The starting design was a 122-residue nanobody modelled against Rpo11, a subunit of DNA-directed RNA polymerase from a Nitrososphaeria archaeon. It sat on the target's β-strands, with CDR3 lying across them, CDR1 alongside and the acidic CDR2 facing a charged patch. All structures and binding changes here were computed, and none was measured in the lab.

Target sequence: MKLNVVKERDDYIELIIKDEDQSVLDALSEVLQKMQGVEYAGHALLHPLTGEIRLIVKTKSQEIKAREALLKALEELADITDKLKSYIEAL

Starting design: QVQLQESGGGLVQAGGSLRLSCAASGTISVINYMGWYRQAPGKERELVAGIEDDGSTKYADSVKGRFTISRDNAKNTVYLQMNSLKPEDTAVYYCAVLGFDSSRRYSLKAYWGQGTQVTVSS

Predicted structure:
Amino acid sequence: MKLNVVKERDDYIELIIKDEDQSVLDALSEVLQKMQGVEYAGHALLHPLTGEIRLIVKTKSQEIKAREALLKALEELADITDKLKSYIEAL
Amino acid sequence: QVQLQESGGGLVQAGGSLRLSCAASGTISVINYMGWYRQAPGKERELVAGIEDDGSTKYADSVKGRFTISRDNAKNTVYLQMNSLKPEDTAVYYCAVLGFDSSRRYSLKAYWGQGTQVTVSS
């Protein structure tokens, strides 16, 4: 995975991500889209041959900064995987 | 549904000028990036110029100083002014738009035009 920052300000972060599966970013985008303080968030493959995926997060910076929202969403994904592991262990 | 309409291509003599336009319409609500790409026969599609929603631009080295990208956010339209055209600029030019679809839960998508032929004769 390779990551470049296109633009960052308090209420906005835009990244270019290479060498990553879109399915991982689907889950991240869904968590972000449901998060309080997030105006919009998503990812898209811009050019199929380059494999460049743009990830965009826009927030109401008074409620949460865009970088903070992204980090919080990553923490929630980690928590989800821990919960699933616990269910499997209890079978 | 999002639609892109490209125009402005054609045949022009070397040294001449053309202006390409691409208008995005439909259920697109936020356009974060618009760009022009080109593909010559037997070659890979390459970036020509891109413009972000804040107006910042990027150009391929081969077109710097000759091409100018601009956008009209009120019309969701991107333009490529091509001056001092060379035979090497001959290609199919594609518009690309990156934006959020208002008909879904703010789904980000990349949209591509059908392409417009630019032919520069010597």

Numbering runs sequentially along each chain, without an antibody scheme. In CDR3, Phe100 and Leu108 covered the target's strand from Tyr40 to Ala44 and the neighboring Ile56. In CDR1, Asn32 hydrogen-bonded to target Tyr12, and in CDR2, Glu52, Asp53 and Asp54 formed salt bridges with target Arg54 or Lys7.

The first step combined Asp54Val in CDR2 with Tyr106Met in CDR3, and predicted binding was essentially unchanged. Valine gave up the salt bridge to target Lys7, while methionine rested on target Tyr40 as the tyrosine had. Neither that bridge nor the ring seemed essential, and the starting design stayed.

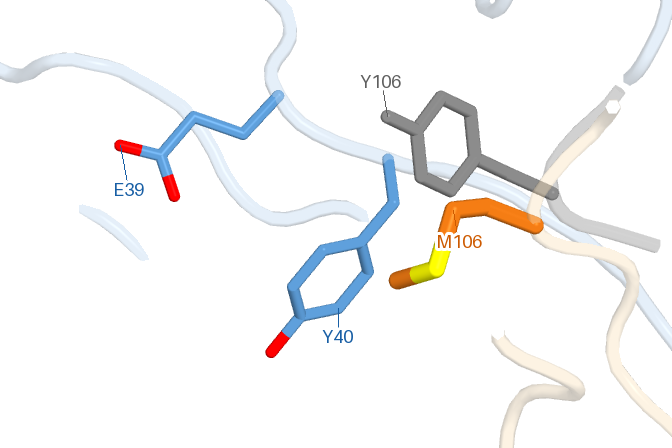
Tyr106Met beside target Glu39 and Tyr40, with the old side chain in gray, the new one in orange and target residues in blue. Dashes in these pictures mark polar contacts in a single prediction; the text goes by what most predictions agree on, which may be fewer bonds.

Ala110Met, in CDR3, made no appreciable difference to predicted binding and was set aside. The longer side chain lay against target Leu46, just as alanine had. Elsewhere, gains such as Asn32's hydrogen bonds to target Glu14 and Arg54 may have been offset by losses, including framework Trp112's bond to the target backbone.

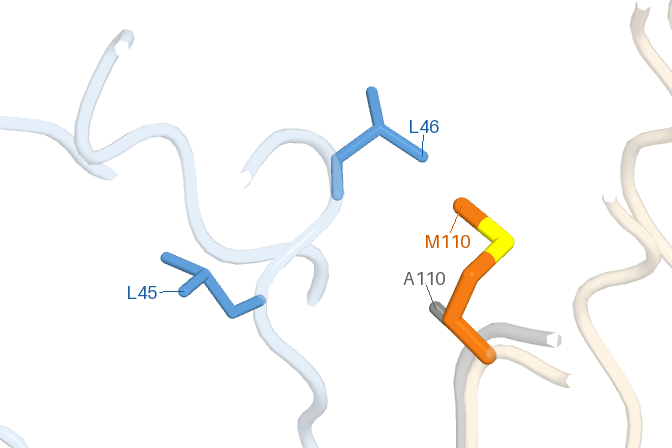
Ala110Met beside target Leu45 and Leu46.

Asn32Phe in CDR1, together with Leu108Asn in CDR3, brought a large predicted loss. The variant could not be placed reliably on the target. Phenylalanine cannot make Asn32's hydrogen bond to target Tyr12, and asparagine is a polar stand-in for a leucine that had covered target Gly42 through Ala44 and Ile56. Either could have been responsible.

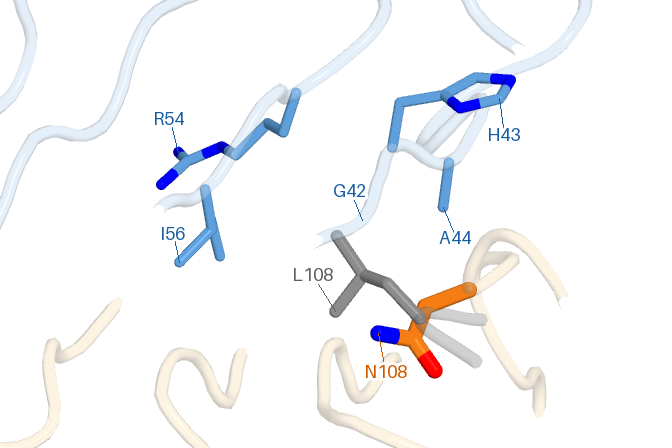
Leu108Asn, laid onto the earlier design's pose, with target Gly42, His43, Ala44, Arg54 and Ile56.

Next came Phe100Val in CDR3, which improved predicted binding. The phenyl ring had reached target Tyr40, Ala41, Gly42 and Ile56, whereas valine kept only Tyr40. The nanobody shifted, bringing framework Tyr37, Glu44 and Leu47 onto target Leu46, Leu49 and His47, respectively. The ring had perhaps been propping the binder away from a better seat. This became the best design so far.

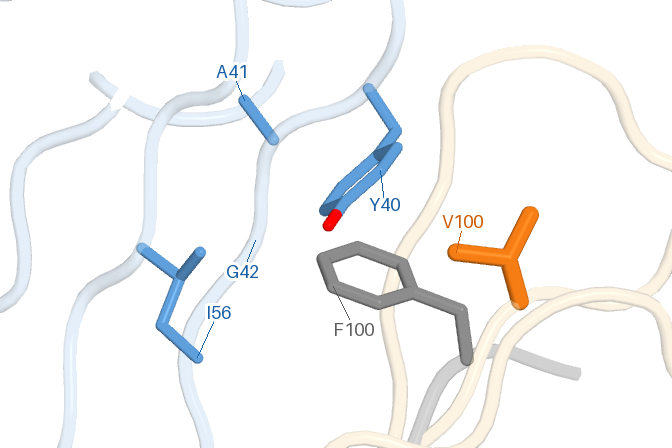
Phe100Val with target Tyr40, Ala41, Gly42 and Ile56.

Pairing Glu52Asp in CDR2 with Tyr106Phe had a negative predicted effect, and both were dropped. Aspartate kept the salt bridge to target Arg54 and added one to Lys7, though it remained near the like-charged Glu14. Phe106 retained the tyrosine's contact with target Gln33 and backbone hydrogen bond to Ala41, but lost Glu39. The contacts did not clearly explain the loss.

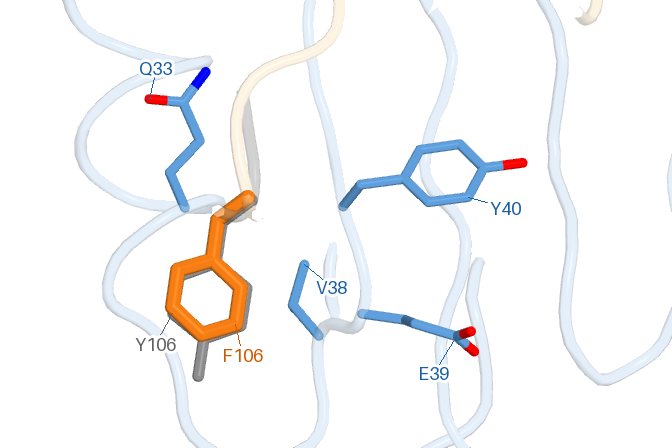
Tyr106Phe with target Gln33, Val38, Glu39 and Tyr40.

Tyr33Phe in CDR1 and Ser107Thr in CDR3 were together predicted to stabilize the complex. Without the hydroxyl, the binder's ring stayed on target Leu46 and left Arg54, which now hydrogen-bonded to Asn32. Threonine, a methyl group larger than serine, settled against the target's helical Gln33, which serine had only grazed. Framework Glu46 also reached target Leu49. Both substitutions were carried forward, their separate shares unknown.

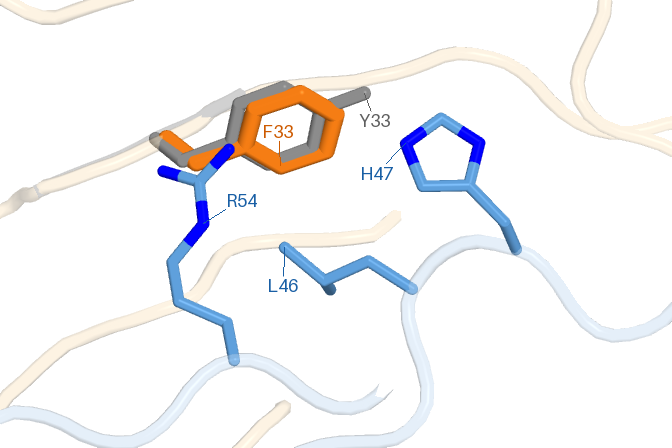
Tyr33Phe with target Leu46, His47 and Arg54.

With Phe33Leu and Tyr106Lys, predicted binding was reduced. Leucine scarcely reached target Leu46, and both Asn32 and Glu52 lost their bonds to target Arg54. Lysine added contact with target Glu39 and a hydrogen bond to the Val38 backbone, and CDR2 gained salt bridges to target Lys7. These apparently did not compensate, and the pair was discarded.

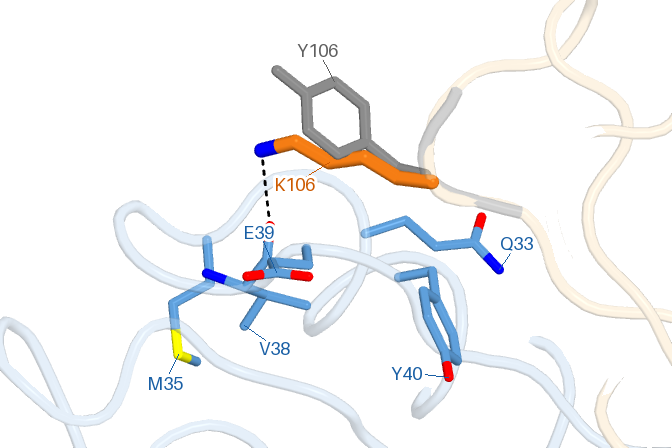
Tyr106Lys with target Gln33, Met35, Val38, Glu39 and Tyr40.

Tyr106Asn on its own left predicted binding about level and was not kept. Asparagine traded target Gln33 for Glu39 and Tyr40, hydrogen-bonding to the Glu39 backbone. The main-chain bond to target Ala41 persisted, which may be why a small polar residue could replace an aromatic one.

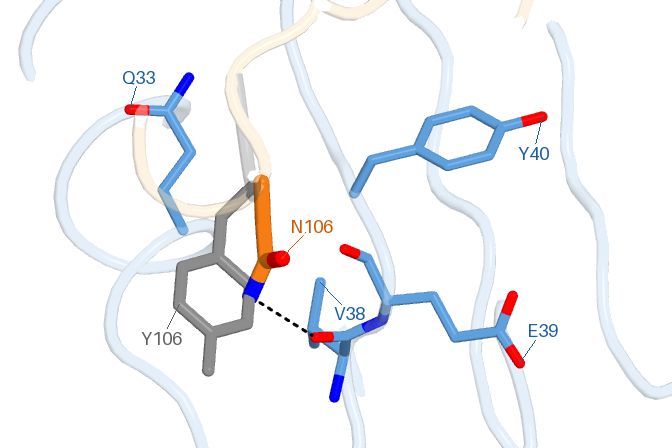
Tyr106Asn with target Gln33, Val38, Glu39 and Tyr40.

Ala110Met was then tried on the current background, and it gave a predicted gain. Alanine now only brushed target Ala44, and the longer, flexible methionine made a proper nonpolar contact there. The shifted pose had probably opened a gap for it to fill, which would explain why it had been neutral earlier. Met110 joined the best design so far.

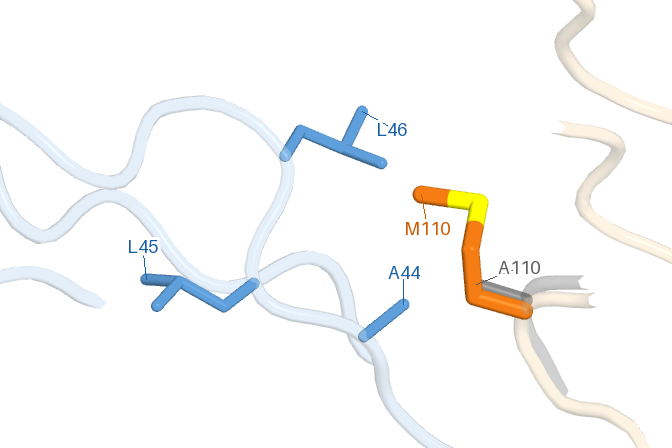
Ala110Met with target Ala44, Leu45 and Leu46.

Asp53Ser in CDR2, made with Leu108Phe, was predicted to destabilize the complex severely. Serine lost the salt bridge to target Lys7 and found no lasting partner. Phenylalanine kept leucine's contacts with target Tyr40, Gly42 and Ile56 and added Ala41, but Asn32 lost its bond to target Tyr12. A rigid ring may have fitted this flat surface poorly, although the step did not isolate it.

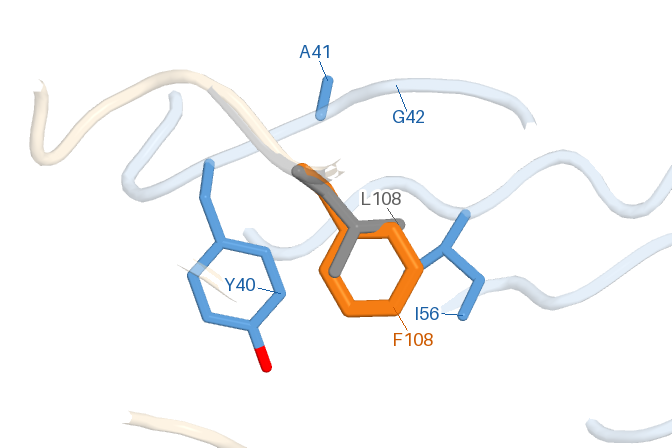
Leu108Phe with target Tyr40, Ala41, Gly42 and Ile56.

The reversion Val100Phe sharply reduced predicted binding. The ring regained target Ala41, Gly42 and Ile56, but the pose moved again, pulling framework Tyr37 off target Leu46 and Pro48, and framework Glu46 off target Leu49. This supported the idea that bulk here bought local contact at the framework's expense. Valine stayed.

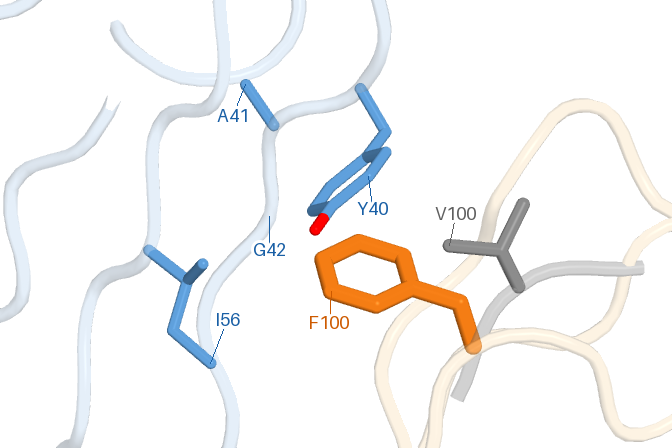
Val100Phe with target Tyr40, Ala41, Gly42 and Ile56.

For Leu108His, the predicted effect was strongly negative, and no dependable pose emerged. Leucine had covered target Tyr40, Gly42 and Ile56 while its backbone bonded to Ala41. Glycine has no side chain, so it leaves a shallow hollow that a branched aliphatic group can occupy. A flat, polar imidazole was presumably a poor match.

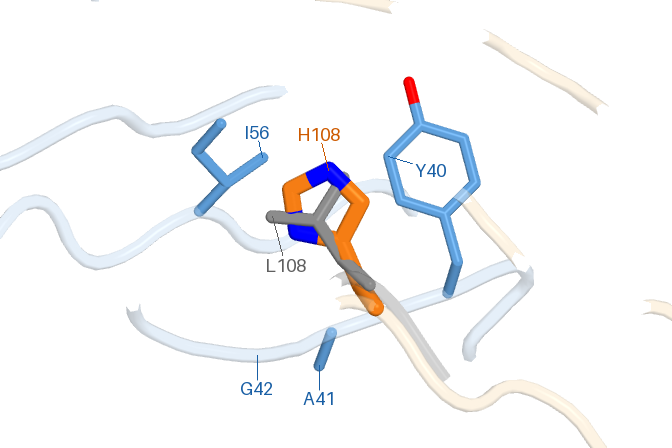
Leu108His with target Tyr40, Ala41, Gly42 and Ile56.

Leu98Gly and Leu108Ala, both in CDR3, produced a large predicted loss. Again the model found no convincing arrangement. The pair stripped away the side chains covering target Ala44 and the patch around Gly42, and glycine may also have loosened the base of the loop. Both leucines were retained.

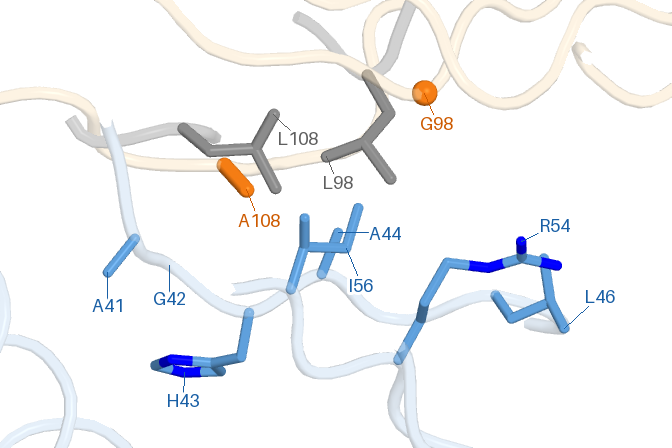
Leu108Ala and Leu98Gly with target Ala41 through Ala44, Leu46, Arg54 and Ile56.

Predicted binding was greatly reduced by Tyr106Trp with Thr107His. Tryptophan spread onto target Glu39 and Tyr40, while histidine still touched target Gln33 but lacked the hydrogen bond that threonine had by then formed with it. Framework Glu46 also left target Leu49. Larger neighboring side chains may have crowded this edge, and neither was kept.

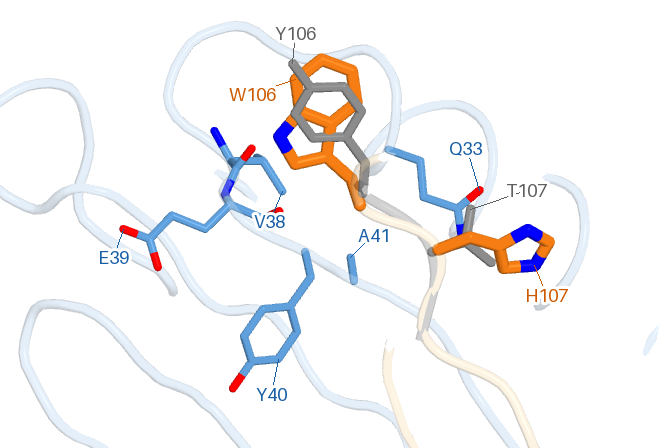
Tyr106Trp and Thr107His with target Gln33 and Val38 through Ala41.

Val30Tyr, in CDR1, left predicted binding much as it was. Both side chains leaned on target Tyr40, and the larger one found no new partner, suggesting room to spare but little to gain. Valine remained.

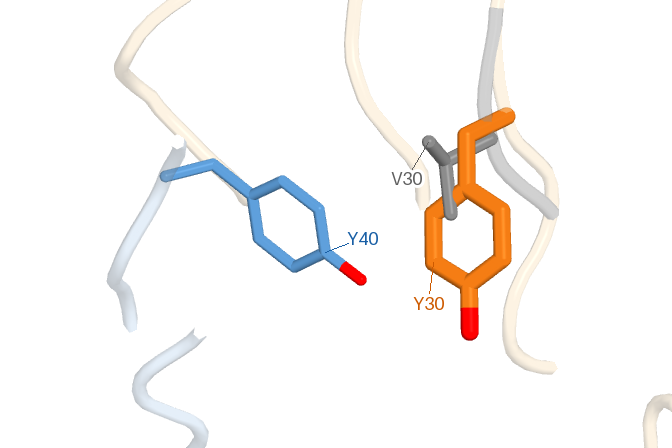
Val30Tyr beside target Tyr40.

Asn32Thr combined with Glu52Met was predicted to destabilize the complex. The shorter threonine lost asparagine's hydrogen bonds to target Tyr12 and Arg54. Methionine removed the like-charge pairing with target Glu14, but also the salt bridge to Arg54, while the bridge to target Lys7 passed from Asp53 to Asp54. Leaving the arginine without these partners probably outweighed any relief, and the pair was dropped.

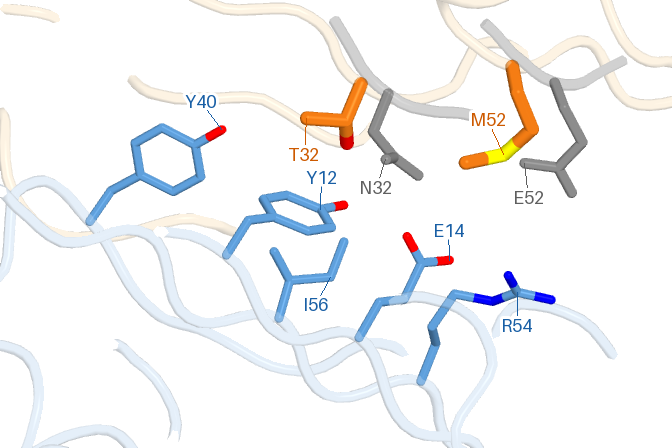
Asn32Thr and Glu52Met with target Tyr12, Glu14, Tyr40, Arg54 and Ile56.

The CDR2 charge reversal Lys58Glu was about neutral for predicted binding and was not adopted. Lysine had rested against target His47, whereas glutamate hydrogen-bonded to it. Asp53 meanwhile lost its salt bridge to target Lys7, so one polar contact may simply have replaced another.

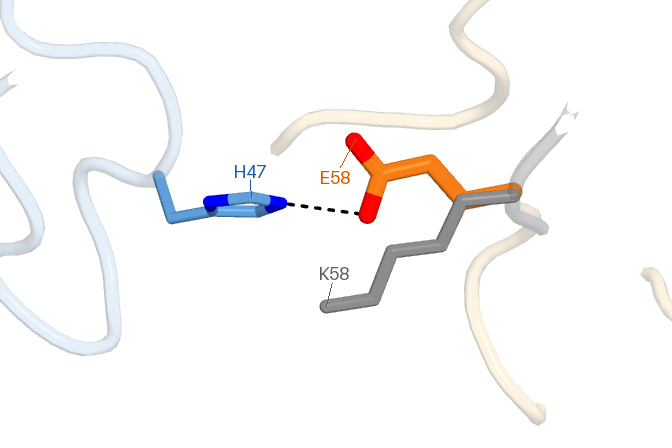
Lys58Glu beside target His47.

Asp53Glu together with Tyr106His improved predicted binding. Glu53 lost the bridge to target Lys7 and made no persistent contact. Histidine kept the contact with target Gln33 and the main-chain bond to Ala41, and added hydrogen bonds to the backbone of Val38 and Glu39. Those bonds were a plausible source of the gain, but histidine was never tried alone, and backbone bonds from lysine and asparagine had not brought one. Both substitutions were kept.

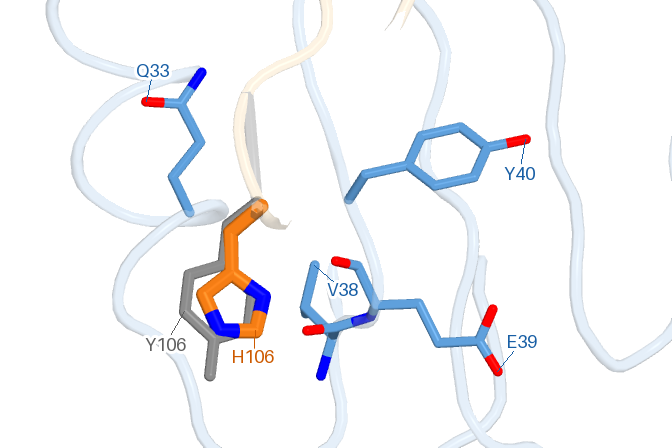
Tyr106His with target Gln33, Val38, Glu39 and Tyr40.

That design was the best overall, carrying Tyr33Phe, Asp53Glu, Phe100Val, Tyr106His, Ser107Thr and Ala110Met. Its interface was modelled with confidence, and its predicted binding was greatly improved over the start.

Final design: QVQLQESGGGLVQAGGSLRLSCAASGTISVINFMGWYRQAPGKERELVAGIEEDGSTKYADSVKGRFTISRDNAKNTVYLQMNSLKPEDTAVYYCAVLGVDSSRRHTLKMYWGQGTQVTVSS

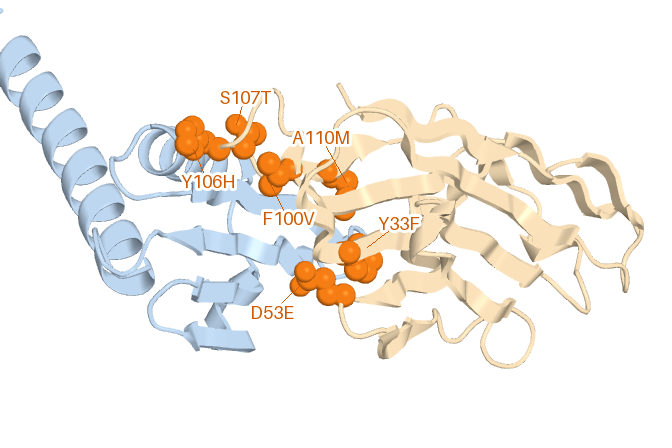
The whole final complex, with the target in pale blue, the binder in pale orange and side chains that differ from the start as orange spheres.

For this target, the predictions favor a CDR3 that hydrogen-bonds through its backbone to target Ala41 and places Leu108 over target Tyr40, Gly42 and Ile56. Binder position 100 does better with valine than phenylalanine, apparently letting the framework reach the target's Leu46 through Leu49. In that pose, nonpolar Leu98 and Met110 cover target Ala44, and Phe33 covers target Leu46. The polar contacts favored are Asn32 with target Tyr12 and Arg54, Glu52 with target Arg54, Thr107 with target Gln33 and, more tentatively, His106 with the target backbone. Binder positions 30 and 58 look tolerant, and salt bridges to target Lys7 look dispensable. The predictions argue against replacing Leu108, putting a ring at binder position 100, enlarging 106 and 107 together, or leaving target Arg54 unpartnered.